# A minibinder on the sheet of ribosomal protein bS6

An arginine stood at one end of the binding site, meeting the binder's helix, loop and strand alike. Beside it lay a largely nonpolar patch of β-sheet and an exposed strand edge. The target was small ribosomal subunit protein bS6 from Katanobacteria, and the binder was an 82-residue minibinder.

Target sequence: MNYELTVMLSPDVTPEKSKKSVGEIQEAVQKLGGRTANIESLGMKTLAYPIQGSGQASFGRFQLELDPAKVGDLRRQVERQEGVMRVLIIKGGETKSVDSRQ

Starting binder: GAIVTLRYRGPTRIVRKFAMAQMMNPGPQRILELDVTLLGGGRAVLEVIFETDDADAVVRQIRRIARDVGIDPSDVEIEVEQ

Co-folded model of the target and the binder:
């Protein structure tokens, strides 16, 4: 089944740590029997209100194929990674999620 | 703490906008779940679960964000569990 995963990262995460987090997410997907179809950096965005003194966050977006029974495991693994603040999961999207319209 | 559950059903474009606004709008509450389910036909459901020590503040924030993205707050289902 197709999923879109959006990850919000603390601005304190260095580019090196960001690359590591992306790789760990890809590894987690693969170990759960899934496939990463696309990875997109959405860049640094200004938050509407600061999260505990930070007015910015970095965002990454992953297009995934994964067994629905494994999505909970993936969420938990991603949320435990250093610097991950929030996780959004969209179920049933296209593998190419340009506008997320259906 | 209290558990606050937000549910909203609507057009996919609006649901995605609301989900992203919830994601980008921080506060002292912790988000336990932030999910969108696409229903087909251009419709979707947002579910957000918050853990908080101040449920009234979270409810007010949900309603403010709803208005900001063009949603009538009365169309948003909000449940509070203590």
């Amino acid at each position: 089944m197709n999923y879109e995963l959006t990850v919000m990262l603390s601005p304190d995460v260095t580019p090196e740590k960001s690359k590591k987090s992306v790789g760990e997410i890809q590894e987690a997907v693969q170990k759960l029997g899934g496939r990463t179809a696309n990875i997109e950096s959405l860049g640094m965005k200004t938050l509407a209100y600061p999260i505990q003194g930070s007015g910015q966050a970095s965002f990454g977006r992953f297009q995934l194929e994964l067994d629905p029974a494994k999505v909970g495991d993936l969420r938990r693994q991603v949320e435990r990674q250093e610097g991950v603040m929030r996780v959004l999961i969209i179920k049933g999207g296209e593998t190419k999620s340009v506008d997320s319209r259906q | 703490g209290a558990i606050v559950t937000l549910r909203y059903r609507g057009p996919t474009r609006i649901v995605r906008k609301f989900a992203m606004a919830q994601m980008m709008n921080p506060g002292p509450q912790r988000i336990l779940e932030l999910d969108v389910t696409l229903l087909g036909g251009g419709r979707a459901v947002l579910e957000v679960i918050f853990e908080t020590d101040d449920a009234d503040a979270v409810v007010r924030q949900i309603r403010r964000i709803a208005r900001d993205v063009g949603i009538d707050p009365s169309d948003v289902e909000i449940e509070v569990e203590q």

All structures and effects on binding described here were computed predictions, not measurements.

The binder's first helix lay across the sheet, and its second strand paired with the backbone of target Ile89 and Lys91. The loop between them reached target Tyr49 and the arginine, Arg86. Each step altered the template, meaning the best design so far, and was compared with it. All substitutions were in the binder.

## The helix and the paired strand

Step 1 was Met23Phe + Leu34Ile + Leu38Asp. Met23 had nestled among target Thr6, Val7, Met8, Phe59, Arg86, Val87 and Leu88. Leu34 had rested on target Leu88, and Leu38 on Ile90 and Gly92. The variant was predicted to bind far more weakly, and no reliable pose emerged. A rigid ring in the pocket or a charge against Ile90 could have been responsible, but the effects were not separated.

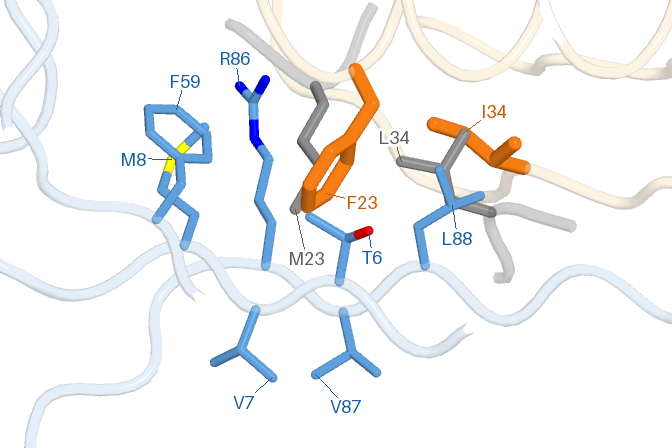
Met23Phe and Leu34Ile near target Phe59, Arg86 and Leu88, with old side chains gray, new ones orange and target residues blue. Each close-up shows one of several predicted models, with close polar atoms joined by dashes; the text follows the consensus of the predictions, so the two can differ.

In step 2, Arg13Glu + Asp35Pro + Leu38Phe, Arg13 had no lasting target contact, Asp35 formed a salt bridge with target Arg75, and Leu38 lay against Ile90 and Gly92. The prediction was strongly deleterious, with no dependable placement of the binder. Proline was a plausible culprit, since it lacks a backbone NH and tends to distort strands, although the bulkier Phe38 may also have contributed.

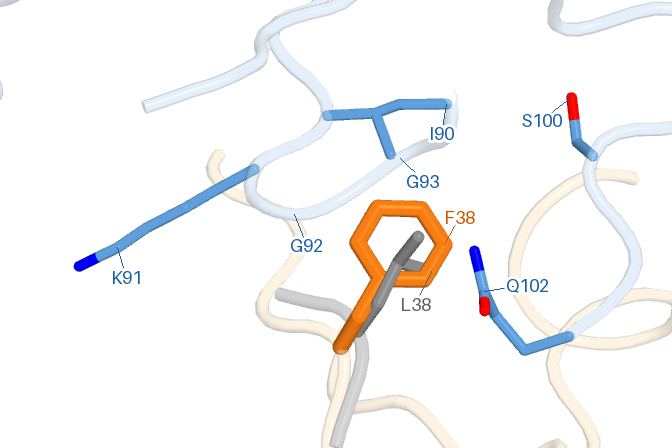
Leu38Phe, overlaid on the earlier pose, near target Ile90, Lys91 and Gly92.

Step 3 introduced Met23Gln + Met24Arg + Glu33Asp. Met23 had filled its pocket, Met24 had touched target Leu47 and Phe59, and Glu33 had only grazed Arg75. Much weaker binding was predicted, and the complex could not be modelled with confidence. Placing polar and charged groups against a nonpolar patch probably cost hydration without supplying partners in return.

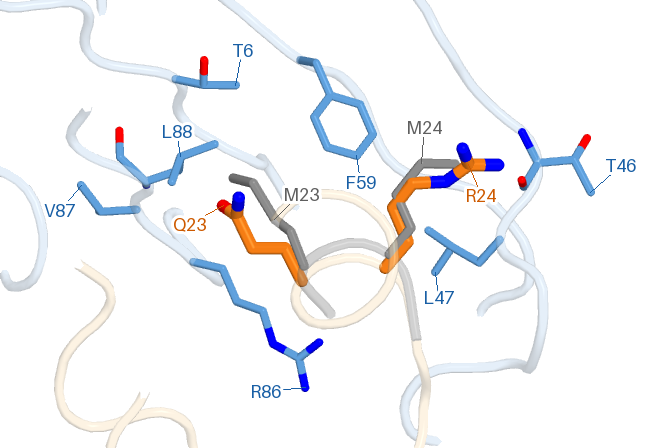
Met23Gln and Met24Arg, overlaid on the earlier pose, near target Leu47, Phe59 and Leu88.

Step 4 combined Arg13Phe + Ala19Glu + Glu33Gln. Of the original residues, only Ala19 made a firm contact, with target Leu88. This combination was predicted to be highly deleterious and left the pose uncertain. The likeliest explanation was that a carboxylate fitted poorly where a methyl group had faced a leucine.

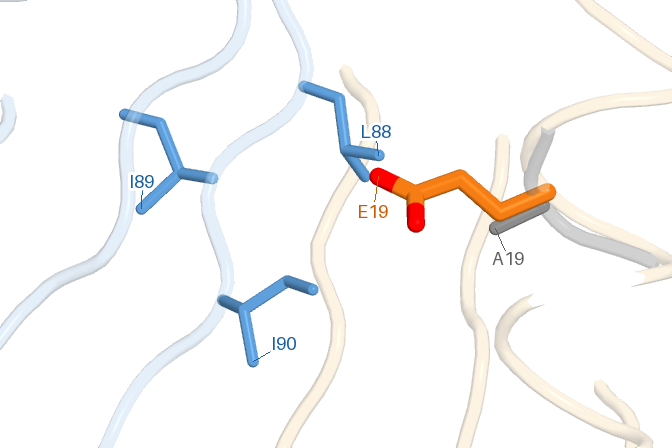
Ala19Glu, overlaid on the earlier pose, beside target Leu88, Ile89 and Ile90.

## The loop and the rim of the site

Step 5, Arg16Ser + Pro26Lys + Thr37Tyr, sampled the rim. Arg16 had formed a salt bridge with target Glu4 and leaned on Ile90, close to the like-charged Arg61. Pro26 had sat against target Tyr49 and Ile51, while Thr37 had brushed Lys91. The variant was predicted to bind more weakly.

The pose shifted, Ser16 lost touch with the target, and Lys26 only skimmed Gln52 and Arg86. Target Lys91 gained a hydrogen bond from Tyr37 and a salt bridge from Asp35, but these apparently did not offset the losses.

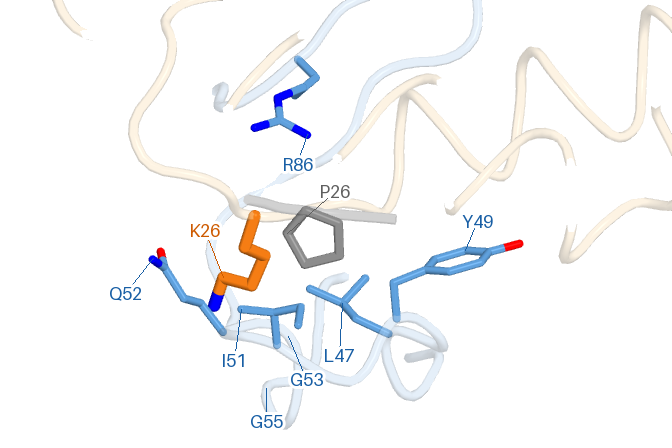
Pro26Lys near target Tyr49, Ile51, Gln52 and Arg86.

Gly42Glu, in step 6, changed a loop residue with no steady target contact. It was predicted to be neutral. The glutamate found no partner either, so the original template was kept.

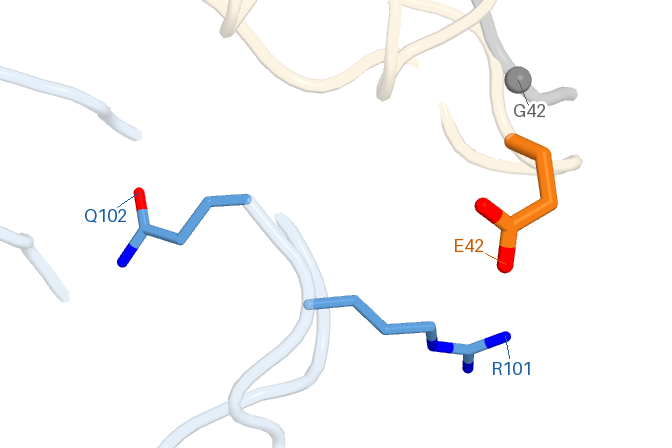
Gly42Glu with target Arg101 and Gln102.

Step 7 was Asn25Lys + Val36Ile + Thr37Ser. Asn25 had touched target Tyr49 and made a backbone hydrogen bond to Arg86. Val36 had paired with the target strand and contacted Ile90, and Thr37 had lain just within reach of Lys91. Predicted binding weakened. Yet the contacts persisted, and Ile36 even added one with Leu88, so they did not explain the result. A lysine near Arg86 may have been electrostatically unfavorable.

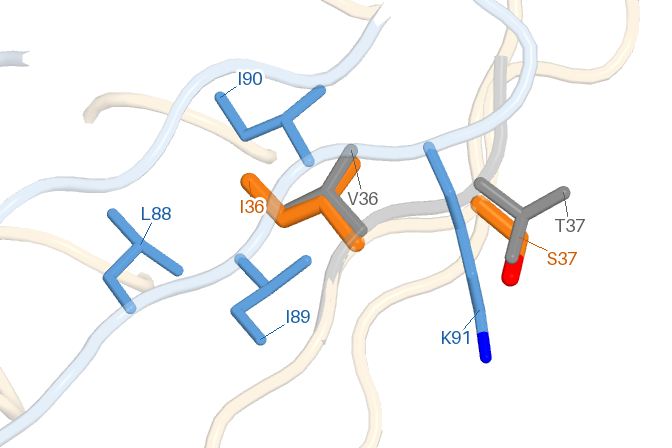
Val36Ile and Thr37Ser along target Leu88, Ile89, Ile90 and Lys91.

Step 8 made Gly1Ser + Asn25Asp + Asp35Glu. Gly1 had been free of the target, Asn25 had engaged Tyr49 and Arg86, and Asp35 had paired with Arg75. This design was predicted to bind more tightly and became the template.

Ser1 made no contact. Asp25 kept the backbone bond to target Arg86 but left Tyr49, while Glu35 formed its salt bridge with Lys91. An extra negative charge near Arg86 may have helped, though no substitution could be credited individually.

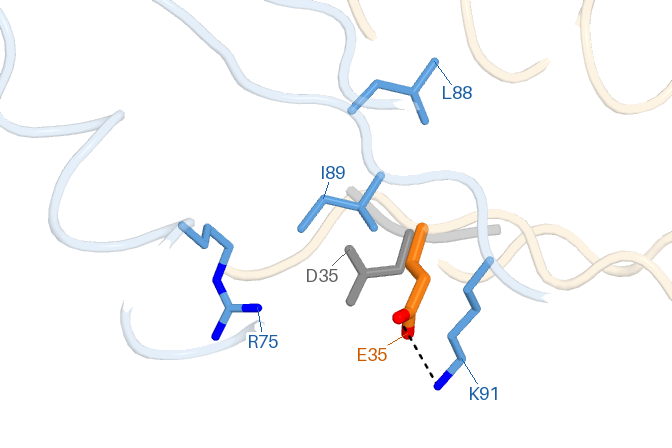
Asp35Glu near target Arg75, Ile89 and Lys91.

Step 9 tested Pro26Met alone, replacing the ring that had rested on target Tyr49 and Ile51. The substitution was predicted to be beneficial and was carried forward.

Met26 itself scarcely touched target Arg86, but its neighbors rearranged. Asp25 now lay against target Ala48 and hydrogen-bonded to its backbone. Gln29 gained a backbone bond to Arg86, while Gln22 and Asp25 lost theirs. The gain probably came from this new loop arrangement. Removing proline was no guarantee, however, since the variant carrying Lys26 had fared worse.

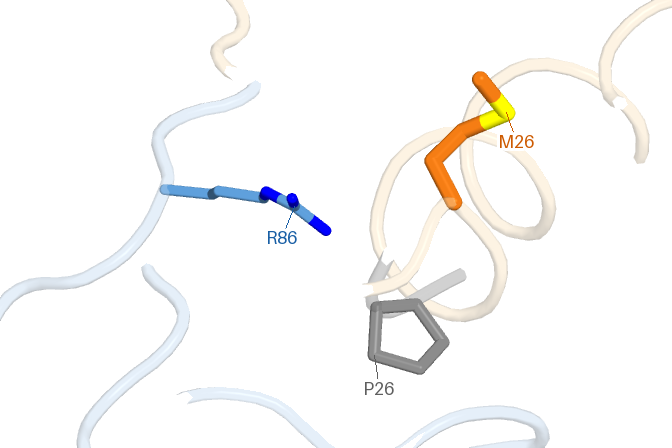
Pro26Met beside target Arg86, with the old binder overlaid on the new pose.

## The polar contacts around the nonpolar patch

In step 10, Arg16Tyr + Glu35Tyr + Leu39Phe replaced the salt-bridge partners of target Glu4 and Lys91, along with a leucine that made no steady contact. The set was predicted to be deleterious. Tyr16 still touched target Ile90 and Tyr35 lay on Ile89 and Lys91, while Phe39 remained unengaged. Binder Met20 also lost contact with Lys45, and Met23 with Val7. Aromatic packing seemed a poor exchange for charge pairing.

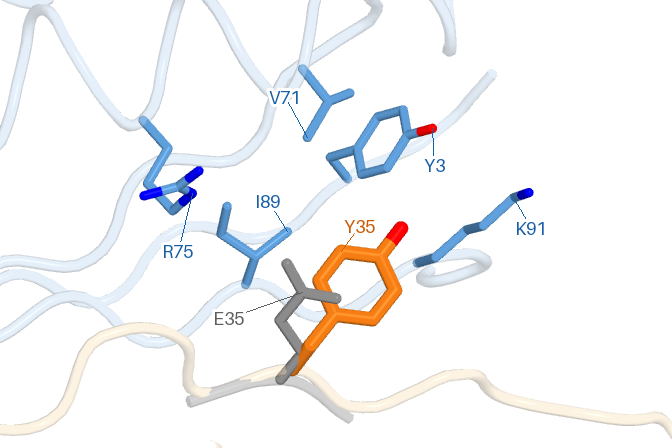
Glu35Tyr near target Arg75, Ile89 and Lys91.

Step 11, Gln22Glu, altered a helix residue that by then only grazed target Arg86. Predicted binding was essentially unchanged, and the substitution was not kept. Glu22 remained just as marginal, presumably too loosely placed to exploit the arginine's charge.

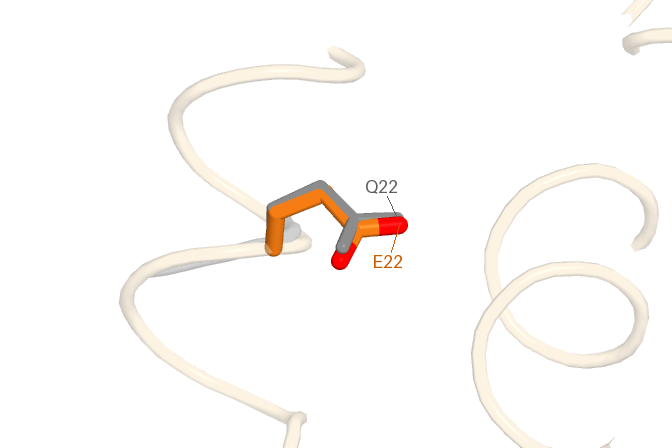
Gln22Glu, with no target residue close enough to be drawn.

Step 12 was Asp25Asn + Gly27Ile + Glu35Asp. Asp25 had hydrogen-bonded to the backbone of target Ala48, Gly27 had used its own backbone to bond to Arg86, and Glu35 had paired with Lys91. The variant was predicted to bind much more weakly.

Both loop hydrogen bonds disappeared, although Asn25 still touched target Ala48 and Ile27 reached Tyr49. Asp35 formed salt bridges with both Arg75 and Lys91, so suspicion fell on the loop. A β-branched isoleucine may have been unable to adopt the backbone shape that glycine allowed.

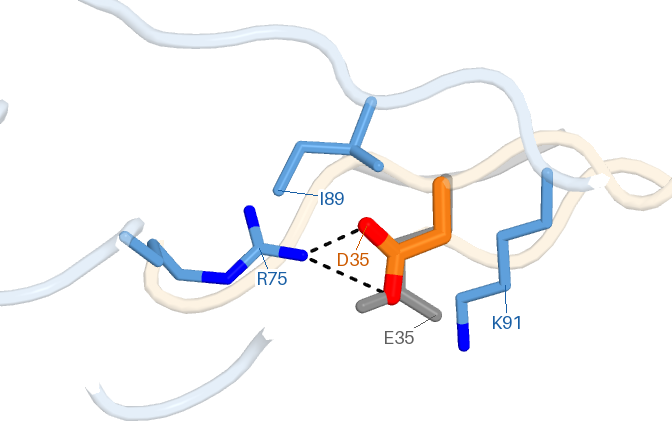
Glu35Asp near target Arg75, Ile89 and Lys91.

Step 13 examined Arg16Gln by itself, at the residue that paired with target Glu4 and leaned on Ile90 near Arg61. Weaker binding was predicted. Gln16 retained the Ile90 contact but not the salt bridge, and binder Met20 came away from target Lys45. The attraction to Glu4 therefore appeared to outweigh any repulsion from Arg61, consistent with the variants carrying serine and tyrosine here.

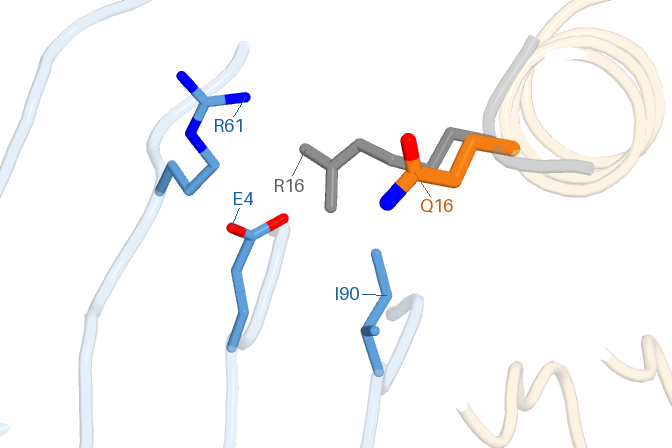
Arg16Gln among target Glu4, Arg61 and Ile90.

Step 14 brought together Gln29Val + Thr37Asp + Ile71Val. Gln29 had made a backbone bond to target Arg86, Thr37 had brushed Lys91, and Ile71 had no steady target contact. The result was predicted to bind more tightly and became the template.

The substituted positions kept much the same contacts, while Gln61, in the binder's second helix, newly met target Tyr49. Asp37 may have complemented the charge of Lys91 from a distance, but the contacts gave no clear explanation.

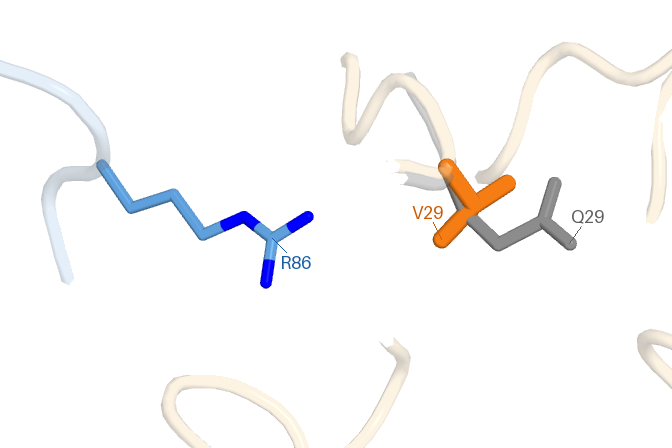
Gln29Val beside target Arg86.

## The pocket and the outer positions

Step 15, Met23Trp, changed only the methionine enclosed by target Thr6, Met8, Phe59, Leu88 and their neighbors. It was predicted to be severely deleterious, and no trustworthy pose remained. The indole was probably too large for the pocket. Together with the phenylalanine and glutamine combinations, this suggested a need for a side chain that was both slender and nonpolar.

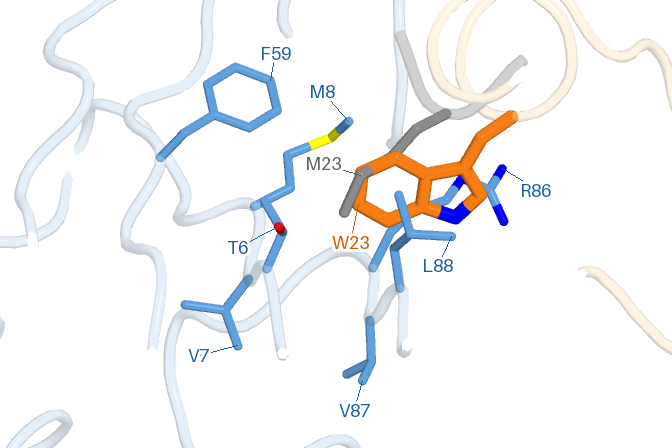
Met23Trp in the pocket bordered by target Thr6, Met8, Phe59 and Leu88.

Step 16 isolated Glu35Asp, in a template whose glutamate reached both target Arg75 and Lys91. The substitution was predicted to be neutral and was not adopted. Asp35 kept only the Arg75 salt bridge, suggesting that either acid sufficed. This also pointed toward positions 25 and 27 as the source of the loss in step 12.

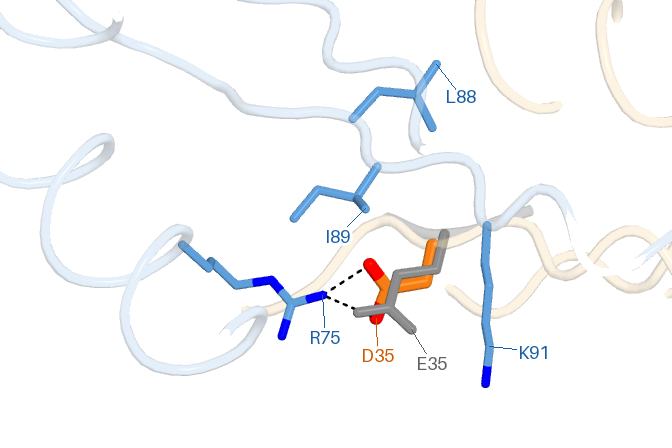
Glu35Asp near target Arg75, Leu88, Ile89 and Lys91.

Arg43Glu, in step 17, reversed a charge on the binder's third strand, where the arginine had no lasting target contact. No appreciable change in binding was predicted. Glu43 likewise stayed clear of the target, and the template stood.

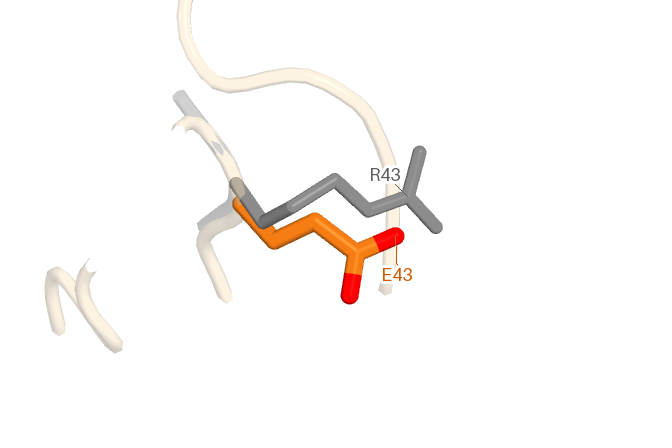
Arg43Glu, with no target residue near enough to appear.

## What the target asked of a binder

The best design was that of step 14, carrying Gly1Ser + Asn25Asp + Pro26Met + Gln29Val + Asp35Glu + Thr37Asp + Ile71Val. It had a confidently modelled interface and was predicted to bind far more tightly than the starting design.

Final binder: SAIVTLRYRGPTRIVRKFAMAQMMDMGPVRILELEVDLLGGGRAVLEVIFETDDADAVVRQIRRIARDVGVDPSDVEIEVEQ

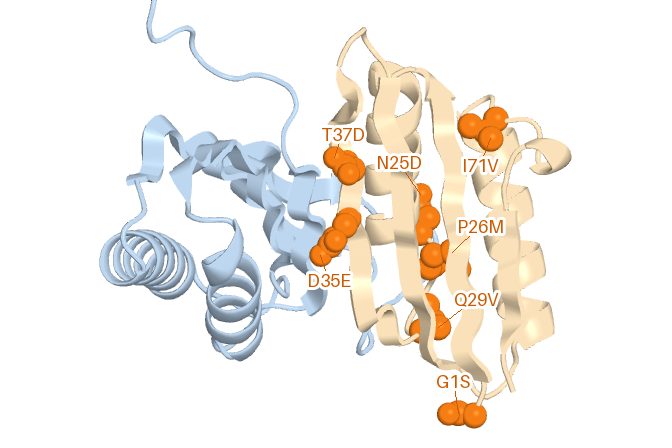
The final complex, with the target pale blue, the binder pale orange and side chains that differ from the start shown as orange spheres.

The predictions favored a nonpolar center, with binder Met23 in the pocket beside target Phe59 and Leu88, supported by a small Ala19 and by Met20 and Met24. Binder Leu34, Val36 and Leu38 paired with the target's edge strand and covered Leu88 and Ile90. Apart from position 23, these preferences rested on contacts or combined substitutions.

At the rim, the predictions favored Arg16 opposite target Glu4, and either acid at binder position 35, facing Arg75 and Lys91. In the loop they favored methionine over proline at position 26, with Asp25 bonded to target Ala48 and the backbones of Gly27 and Val29 meeting Arg86. Binder positions 22, 42 and 43 accepted glutamate without predicted gain.

The clearest things to avoid were a bulky ring at position 23 and the loss of Arg16. Less directly, the predictions argued against polar or charged side chains on the nonpolar patch, proline in the paired strand, and a branched residue in place of Gly27.